User: The target is an arsenate reductase, ArsC, of the protein-tyrosine-phosphatase family. The site consists mostly of loops, including a cysteine-bearing loop near the N-terminus.

Target sequence: MRLLFICVGNTCRSQMAEAVAKSMGHEAESAGTSPGLEVARDAIRVTEDIGIDMSGQYPKSVDNIDSSGFDRIISMGCGVECPALPIDDDWGLEDPVGRGKDFYRSTLEEIKQRLLALQ

Starting minibinder: QSEEELFKKFIEALKEGKTEEAVKLFKEILKNMDKKTIVKRFQEAYKDKELRKLLRRFYADNPLFDIYYRD

The predicted pose of the binder on its target:
């Protein structure tokens, strides 16, 4: 599938979702409604711990994404900040920033389960 | 003077290993440019693999800068 993952910062949740989706053979991108400058170290670390490389990924604005051509557009949990895009799903994941490495791992596991269910 | 010149000087300082100048210029960028412009410029830089490595090293060496904001 061709997947687009969206959160506010594009530093954690949607970046991890992009990486895991690619590892499963999907075409995937991610973007943020108010992106930061860099992917969180804990997101990179917990994802690399399961053998998935994120070194080519970086935060991007939804304003710079052509939303046409995606099979599914999935929000990590943007709430009132959801963009004016045709969001197909909202996974409602909590923001892991500041919550510690174990919280990043639990977020990563939830993302894996959601992606497995997309079959 | 321009926002583009400020960004170019920052990148040049990184490439030349001028660590103290790079920190000073990055502080000026964060202070004087709006967030959307900063993100757009850095997104362009991240397309270049070598610049991406330099920037990630810079952030690792300077962890007190606010570069994540919020996810």
């Amino acid at each position: 599938m061709r997947l687009l993952f969206i959160c506010v910062g594009n530093t954690c949740r949607s970046q991890m979702a992009e990486a895991v989706a690619k590892s499963m053979g999907h075409e995937a991108e991610s973007a943020g409604t108010s992106p930061g400058l860099e992917v969180a170290r804990d997101a990179i670390r917990v994802t690399e711990d399961i053998g998935i490389d994120m070194s080519g990924q970086y935060p991007k604005s939804v304003d710079n994404i052509d939303s046409s051509g995606f099979d599914r557009i999935i929000s990590m949990g943007c709430g009132v900040e959801c963009p004016a895009l045709p969001i197909d799903d909202d996974w409602g994941l909590e923001d892991p920033v500041g919550r510690g490495k174990d919280f990043y791992r639990s977020t990563l596991e939830e993302i894996k389960q959601r992606l497995l269910a997309l079959q | 003077q321009s926002e583009e010149e400020l960004f170019k000087k920052f990148i040049e300082a990184l490439k030349e290993g001028k660590t103290e100048e790079a920190v000073k210029l990055f502080k000026e960028i964060l202070k004087n440019m709006d967030k959307k412009t900063i993100v757009k410029r850095f997104q362009e830089a991240y397309k270049d693999k070598e610049l991406r490595k330099l920037l990630r090293r810079f952030y690792a060496d300077n962890p007190l800068f606010d570069i994540y904001y919020r996810d």

How do they fit together?

Model: All structures and binding effects here are predictions, not measurements, and may be mistaken. The binder's helices cover the target loops around Leu37, Glu38 and Tyr58. Its terminal Asp71 hydrogen bonds along the target backbone from Val8 to Arg13 and forms a salt bridge with that arginine. This is the initial working design, the reference for each candidate until something replaces it.

User: What happens with Q43E and D71Q?

Model: This candidate is predicted to bind more weakly. Gln43, in helix 3, originally contacts target Tyr58, Lys60 and Asn64. No reliable pose emerges for the replacements. Losing Asp71's charge beside target Arg13 could matter, but the two mutations cannot be separated here.

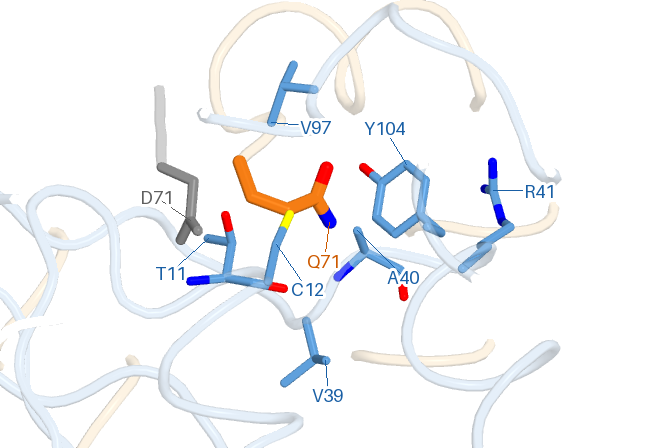
D71Q overlaid on the earlier pose, with the old side chain gray, the new one orange and target residues, including Thr11 and Cys12, blue. In every panel, a dashed line is a polar contact in that particular model; the text counts only contacts that most of the models share.

User: What about K35H, P63E and R70H?

Model: The candidate scores below the working design. Lys35 normally hydrogen bonds to target Ser34, Pro63 grazes target Arg41, and Arg70 pairs with target Glu81. A mostly neutral histidine might forfeit that salt bridge, though the new arrangement is uncertain.

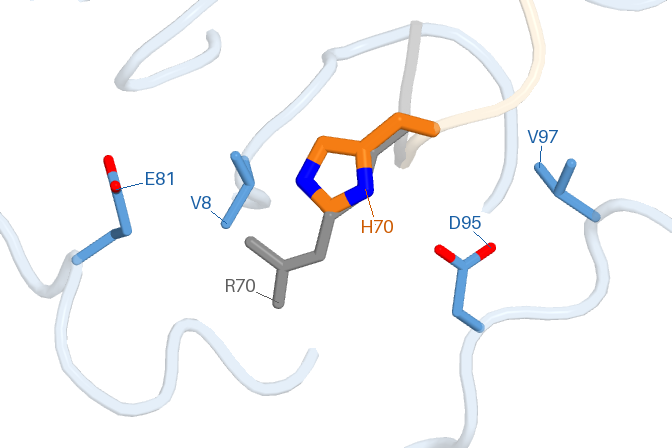
R70H with target Val8, Glu81, Asp95 and Val97.

User: And Q43W, R70Q and D71W?

Model: Predicted binding is far worse. Both charged tail residues that formed salt bridges are replaced, and tryptophan is probably too bulky for the loop holding Asp71. Without a dependable pose, that remains an inference.

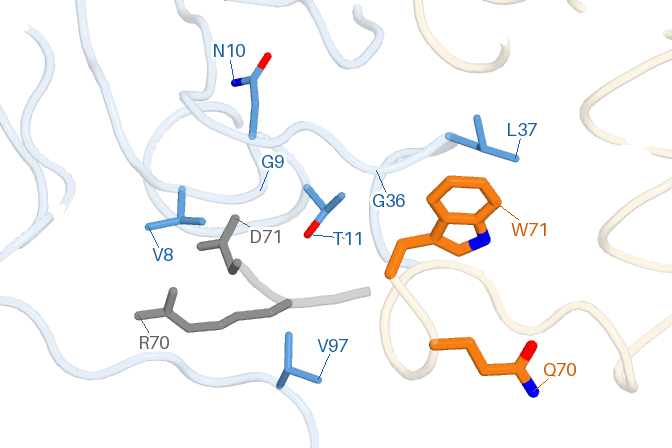
D71W and R70Q overlaid on the earlier pose, with target Val8, Gly9, Asn10 and Thr11.

User: How do L30F, A60G and I67Y fare?

Model: They score below the working design. Leu30 and Ala60 have only marginal contacts, whereas Ile67 in helix 5 rests against target Leu37 and Glu38. Larger rings might crowd the interface, and glycine might loosen helix 4, but the candidate cannot be placed reliably.

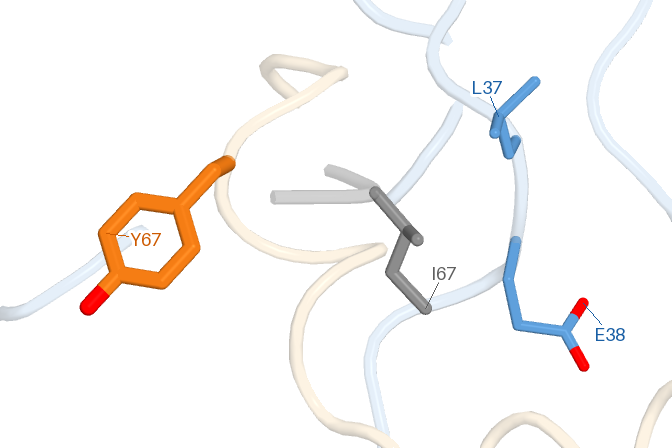
I67Y overlaid on the earlier pose, with target Leu37 and Glu38.

User: What does Y59W do alone?

Model: Predicted binding is about the same. Either aromatic ring at this helix 4 position lies against target Glu38. Binder Tyr68 gains a hydrogen bond to the backbone of target Arg41, without evident benefit. The working design keeps Tyr59.

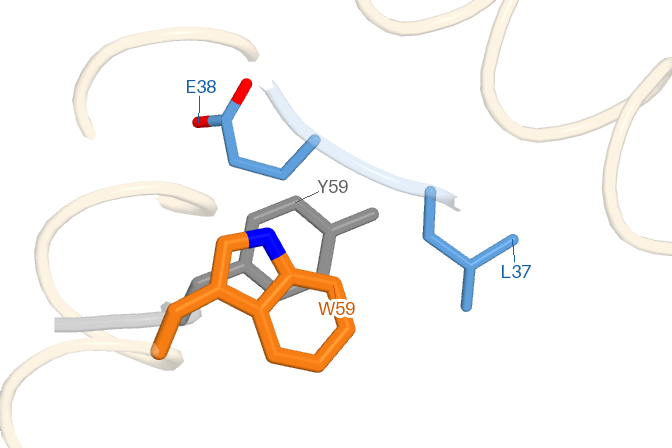
Y59W with target Leu37 and Glu38.

User: What about R70N with D71L?

Model: This pair scores far below the working design. The pose is unresolved, but neither replacement can form the original salt bridges to target Glu81 and Arg13. Leucine also lacks side-chain oxygens to accept hydrogen bonds from the target loop, a likely cost.

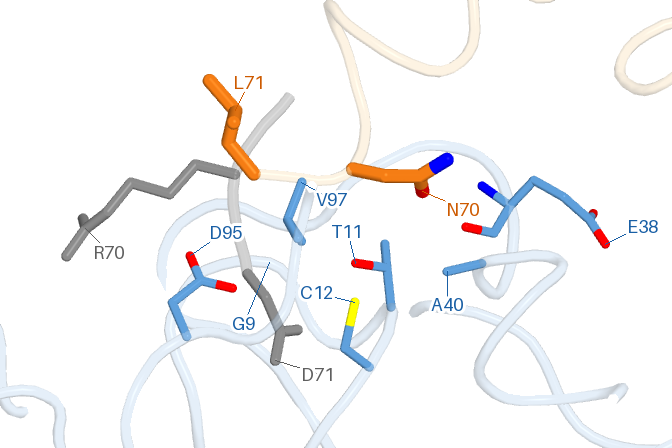
D71L and R70N with target Gly9, Thr11, Cys12 and Asp95.

User: And Y69L with D71Q?

Model: The candidate is predicted to bind much more weakly. Tyr69 in the tail originally covers target Gly36, and the new contacts are uncertain. Glutamine can hydrogen bond, but its neutral amide may substitute poorly for Asp71's carboxylate. Losing the tyrosine ring may contribute too.

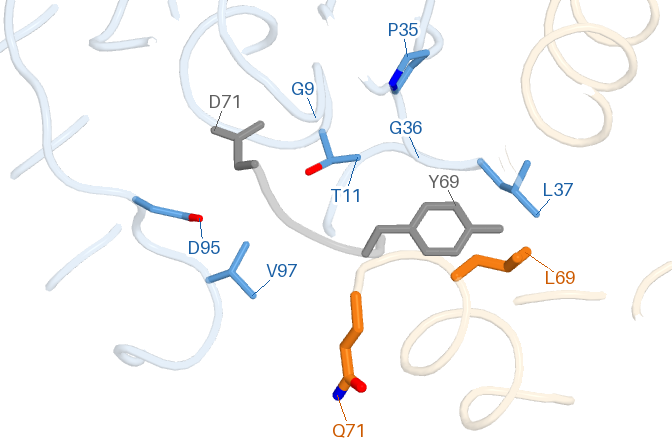
D71Q and Y69L overlaid on the earlier pose, with target Gly9, Thr11, Gly36 and Leu37.

User: How about Y46H with Y59W?

Model: This candidate is predicted to bind more tightly and becomes the working design. In helix 3, His46 retains tyrosine's packing against target Glu38 and Tyr58 and adds a hydrogen bond to that glutamate. Trp59 touches both target Leu37 and Glu38, while binder Arg56 rearranges to reach target Ile44 and Met54. Since Y59W alone is neutral, His46 appears to matter, either independently or together with the tryptophan.

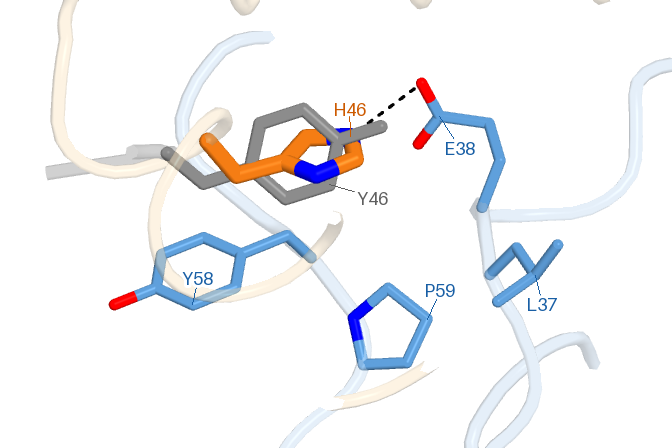
Y46H with target Leu37, Glu38, Tyr58 and Pro59.

User: What does Q43E do on that background?

Model: It is predicted to bind better, and it is carried forward. Gln43 at this stage rests only on target Lys60. Glu43 also contacts target Tyr58 and hydrogen bonds to target Asn64 and the Ser61 backbone, although binder Tyr69 loses some packing. A carboxylate plausibly suits these donors and the nearby lysine. This also points toward D71Q as the liability in the first candidate.

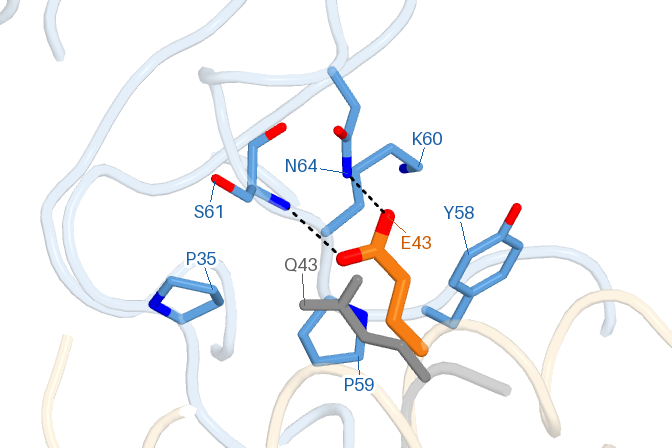
Q43E with target Tyr58, Lys60, Ser61 and Asn64.

User: And V39Q with Y69L?

Model: They score level with the working design and are not kept. Gln39 preserves valine's contact with target Pro35, adding hydrogen bonds to its backbone and to target Ser34. Leu69 settles against target Glu38 and Ala40, which Tyr69 only brushes. The extra contacts bring no apparent advantage.

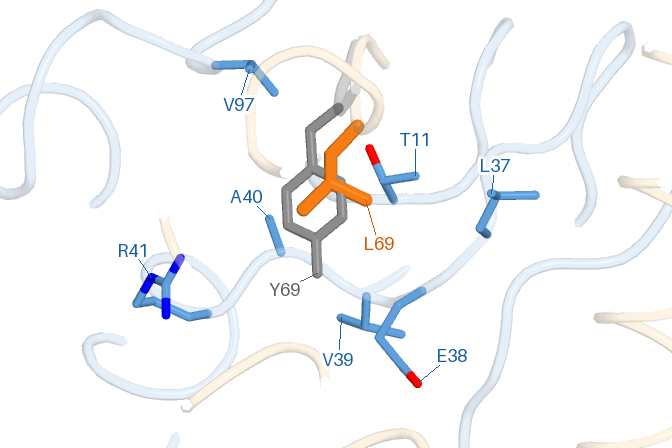
Y69L with target Thr11, Glu38 and Ala40.

User: What about R70H alone?

Model: Predicted binding is essentially unchanged, so Arg70 stays. In this working design the arginine hardly engages the target, so there may be little to lose. His70 makes hydrogen bonds with target Thr11 and Ser34, while Asp71 loses its packing against target Arg13.

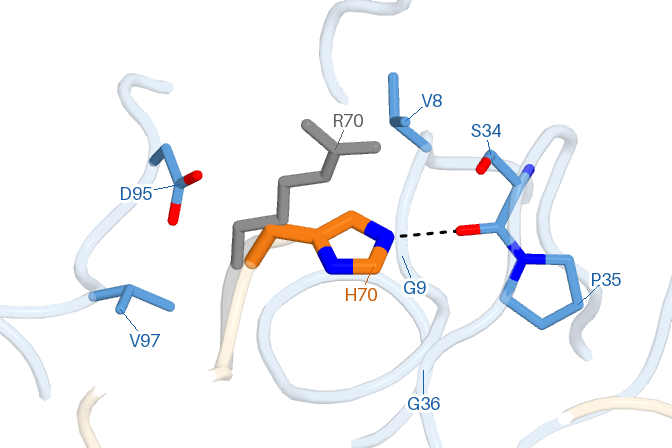
R70H with target Val8, Gly9 and Ser34.

User: How do H46Q and R52T fare?

Model: The candidate is predicted to bind far worse. Gln46 keeps contact with target Tyr58 and bonds to the target Leu37 backbone, but loses histidine's hydrogen bond and packing with target Glu38. In helix 4, the shorter Thr52 gives up arginine's contact with target Gly56. Either loss could be responsible.

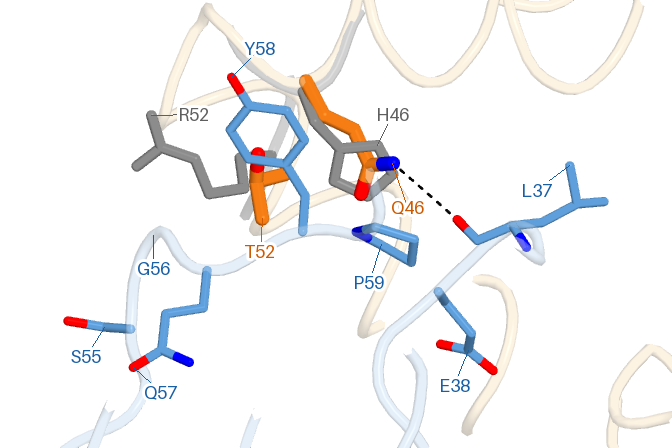
H46Q and R52T with target Leu37, Glu38, Gly56 and Tyr58.

User: What about I38F, W59H and A60Q?

Model: Together they score about the same, and none is adopted. Phe38 covers target Leu37 as isoleucine does, His59 preserves tryptophan's contacts with target Leu37 and Glu38, and Gln60 meets target Arg41 more fully than alanine. These positions seem tolerant, though opposing effects could cancel.

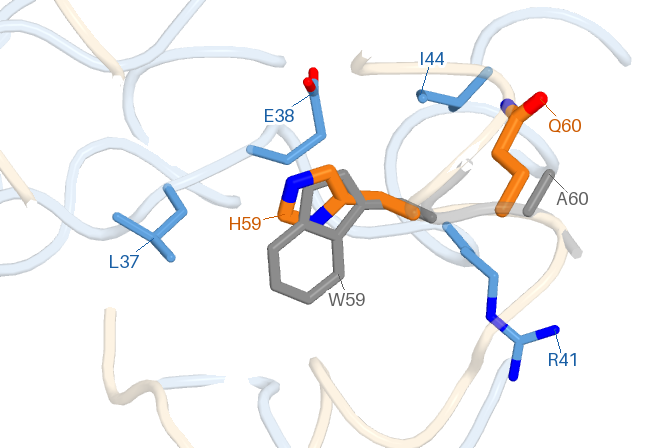
W59H and A60Q with target Leu37, Glu38, Arg41 and Ile44.

User: And I38V?

Model: It makes little difference to predicted binding, so Ile38 remains. The smaller valine still reaches target Leu37 from helix 3, and Tyr69 regains contact with target Gly36 and Leu37. Hydrophobic character may matter more here than exact size.

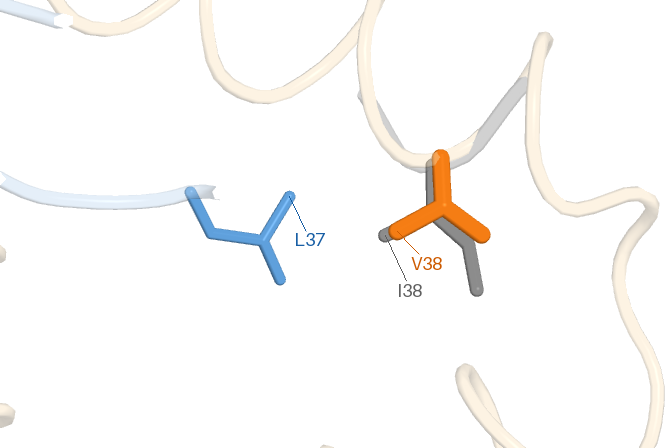
I38V with target Leu37.

User: What happens with R52T, R56M and D71E?

Model: Much weaker binding is predicted. There is no trustworthy pose, but methionine cannot reproduce Arg56's salt bridge to target Glu38, and threonine may fall short of target Gly56. Glu71 retains aspartate's charge, yet its extra carbon could spoil the fit in the target loop. Their individual costs are unknown.

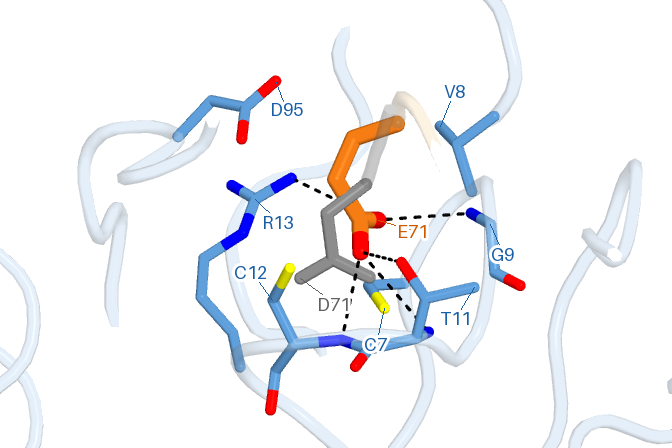
D71E with target Cys7, Thr11, Cys12, Arg13 and Asp95.

User: How about K35H, V39Q and D66E?

Model: This candidate scores above the working design and replaces it. Lys35 has no stable contact by now, whereas His35 hydrogen bonds to the backbone of target Pro35. Gln39 rests on that proline, as valine does. In helix 5, Asp66 only skims target Arg41, but Glu66 bonds to its backbone and lies against target Ala40, plausibly through its longer reach. The credit belongs to the combination.

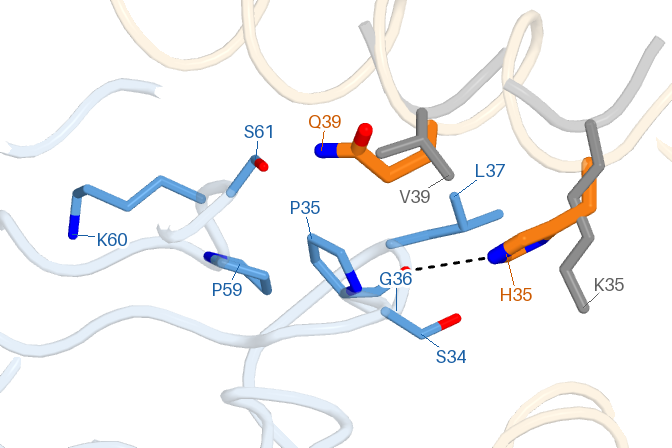
V39Q and K35H with target Ser34, Pro35 and Gly36.

User: And Q39A, H46Y and D71Q?

Model: The candidate scores far below the new working design. Ala39 still touches target Pro35, and Tyr46 preserves the hydrogen bond to target Glu38. Gln71, however, loses aspartate's entire hydrogen-bond network and its salt bridge to target Arg13. That is the likeliest cause, although binder Arg52 and Arg56 also lose contacts.

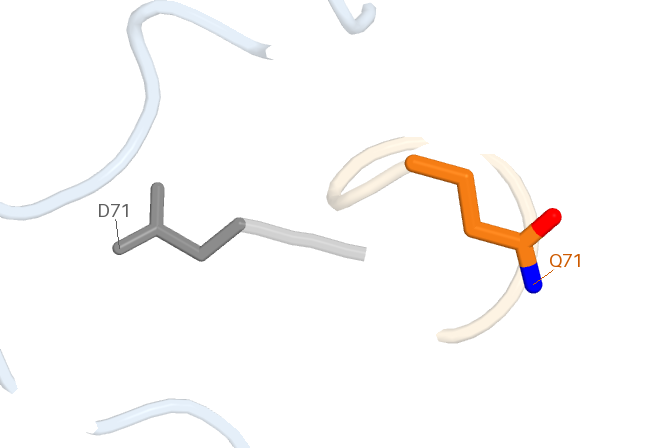
D71Q with the old binder overlaid on the new pose and no target residue near enough to draw.

User: What about P63E with R70H?

Model: The pair is predicted to bind more weakly. Glu63 loses proline's contact with target Arg41, and nearby Glu66 lets go of target Ala40 and Arg41. In this working design Arg70 touches target Val8 and pairs with target Glu81, and His70 does neither. The earlier neutral result for R70H may therefore not carry over, and either mutation could contribute.

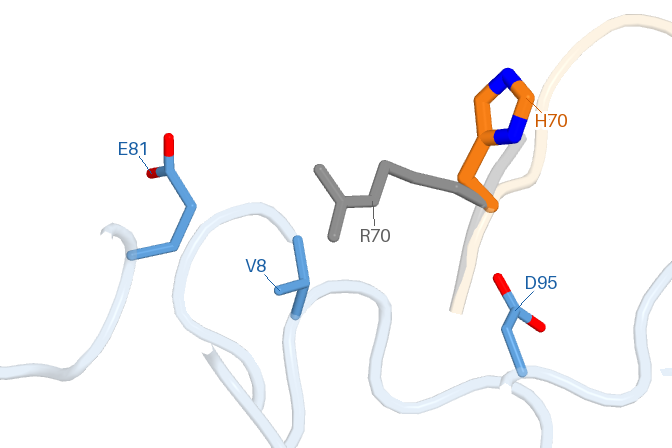
R70H with target Val8, Glu81 and Asp95.

User: What does A60H do?

Model: It scores on a par with the working design and is not retained. Like alanine, His60 lies against target Arg41, and its side chain bonds to the backbones of target Val39 and Arg41. Binder Arg56 and Pro63 lose some packing, which may offset that gain.

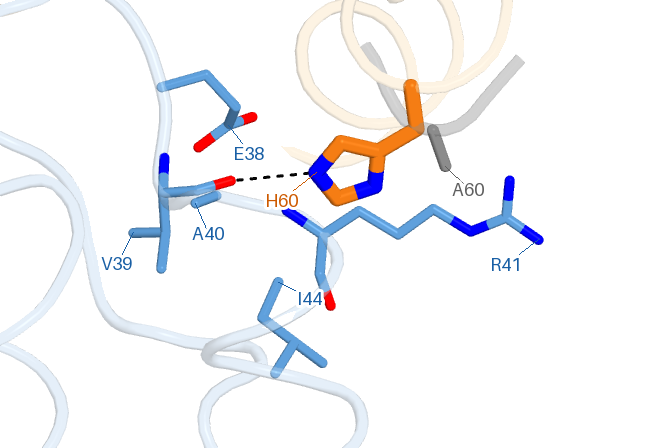
A60H with target Val39, Arg41 and Ile44.

User: Which design comes out best overall?

Model: The working design carrying K35H, V39Q, Q43E, Y46H, Y59W and D66E. It scores far above the start, and its interface is confidently predicted.

Its sequence: QSEEELFKKFIEALKEGKTEEAVKLFKEILKNMDHKTIQKRFEEAHKDKELRKLLRRFWADNPLFEIYYRD

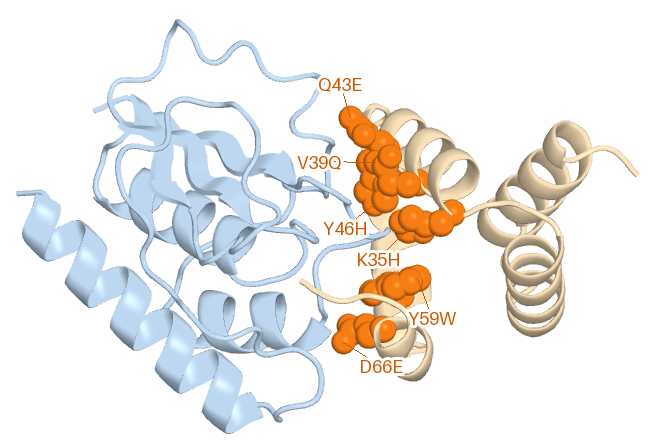
The final complex, with the target pale blue, the binder pale orange and side chains that differ from the start as orange spheres.

User: What does this target want from a binder?

Model: The predictions favor a terminal aspartate at binder position 71, seated in the target loop from Val8 to Arg13. Every candidate replacing it scores lower, even with glutamate, although each carries other mutations too.

Around target Leu37 and Glu38, they favor hydrophobic cover from binder Phe26, Ile38 and Phe42, an aromatic ring at 59, and His46 and Arg56 as polar partners for the glutamate. Binder Glu43, facing target Lys60, Ser61 and Asn64, gives the one predicted gain traced to a single mutation. His35 and Gln39 beside target Pro35, with Glu66 beside target Ala40 and Arg41, are favored as a set.

Binder positions 38, 59 and 60 appear to allow some variety. The predictions argue against stripping the tail's charges, replacing His46 and Arg52 together, or pairing P63E with R70H. They also caution against judging by added hydrogen bonds alone, since several candidates gain them with no improvement in predicted binding.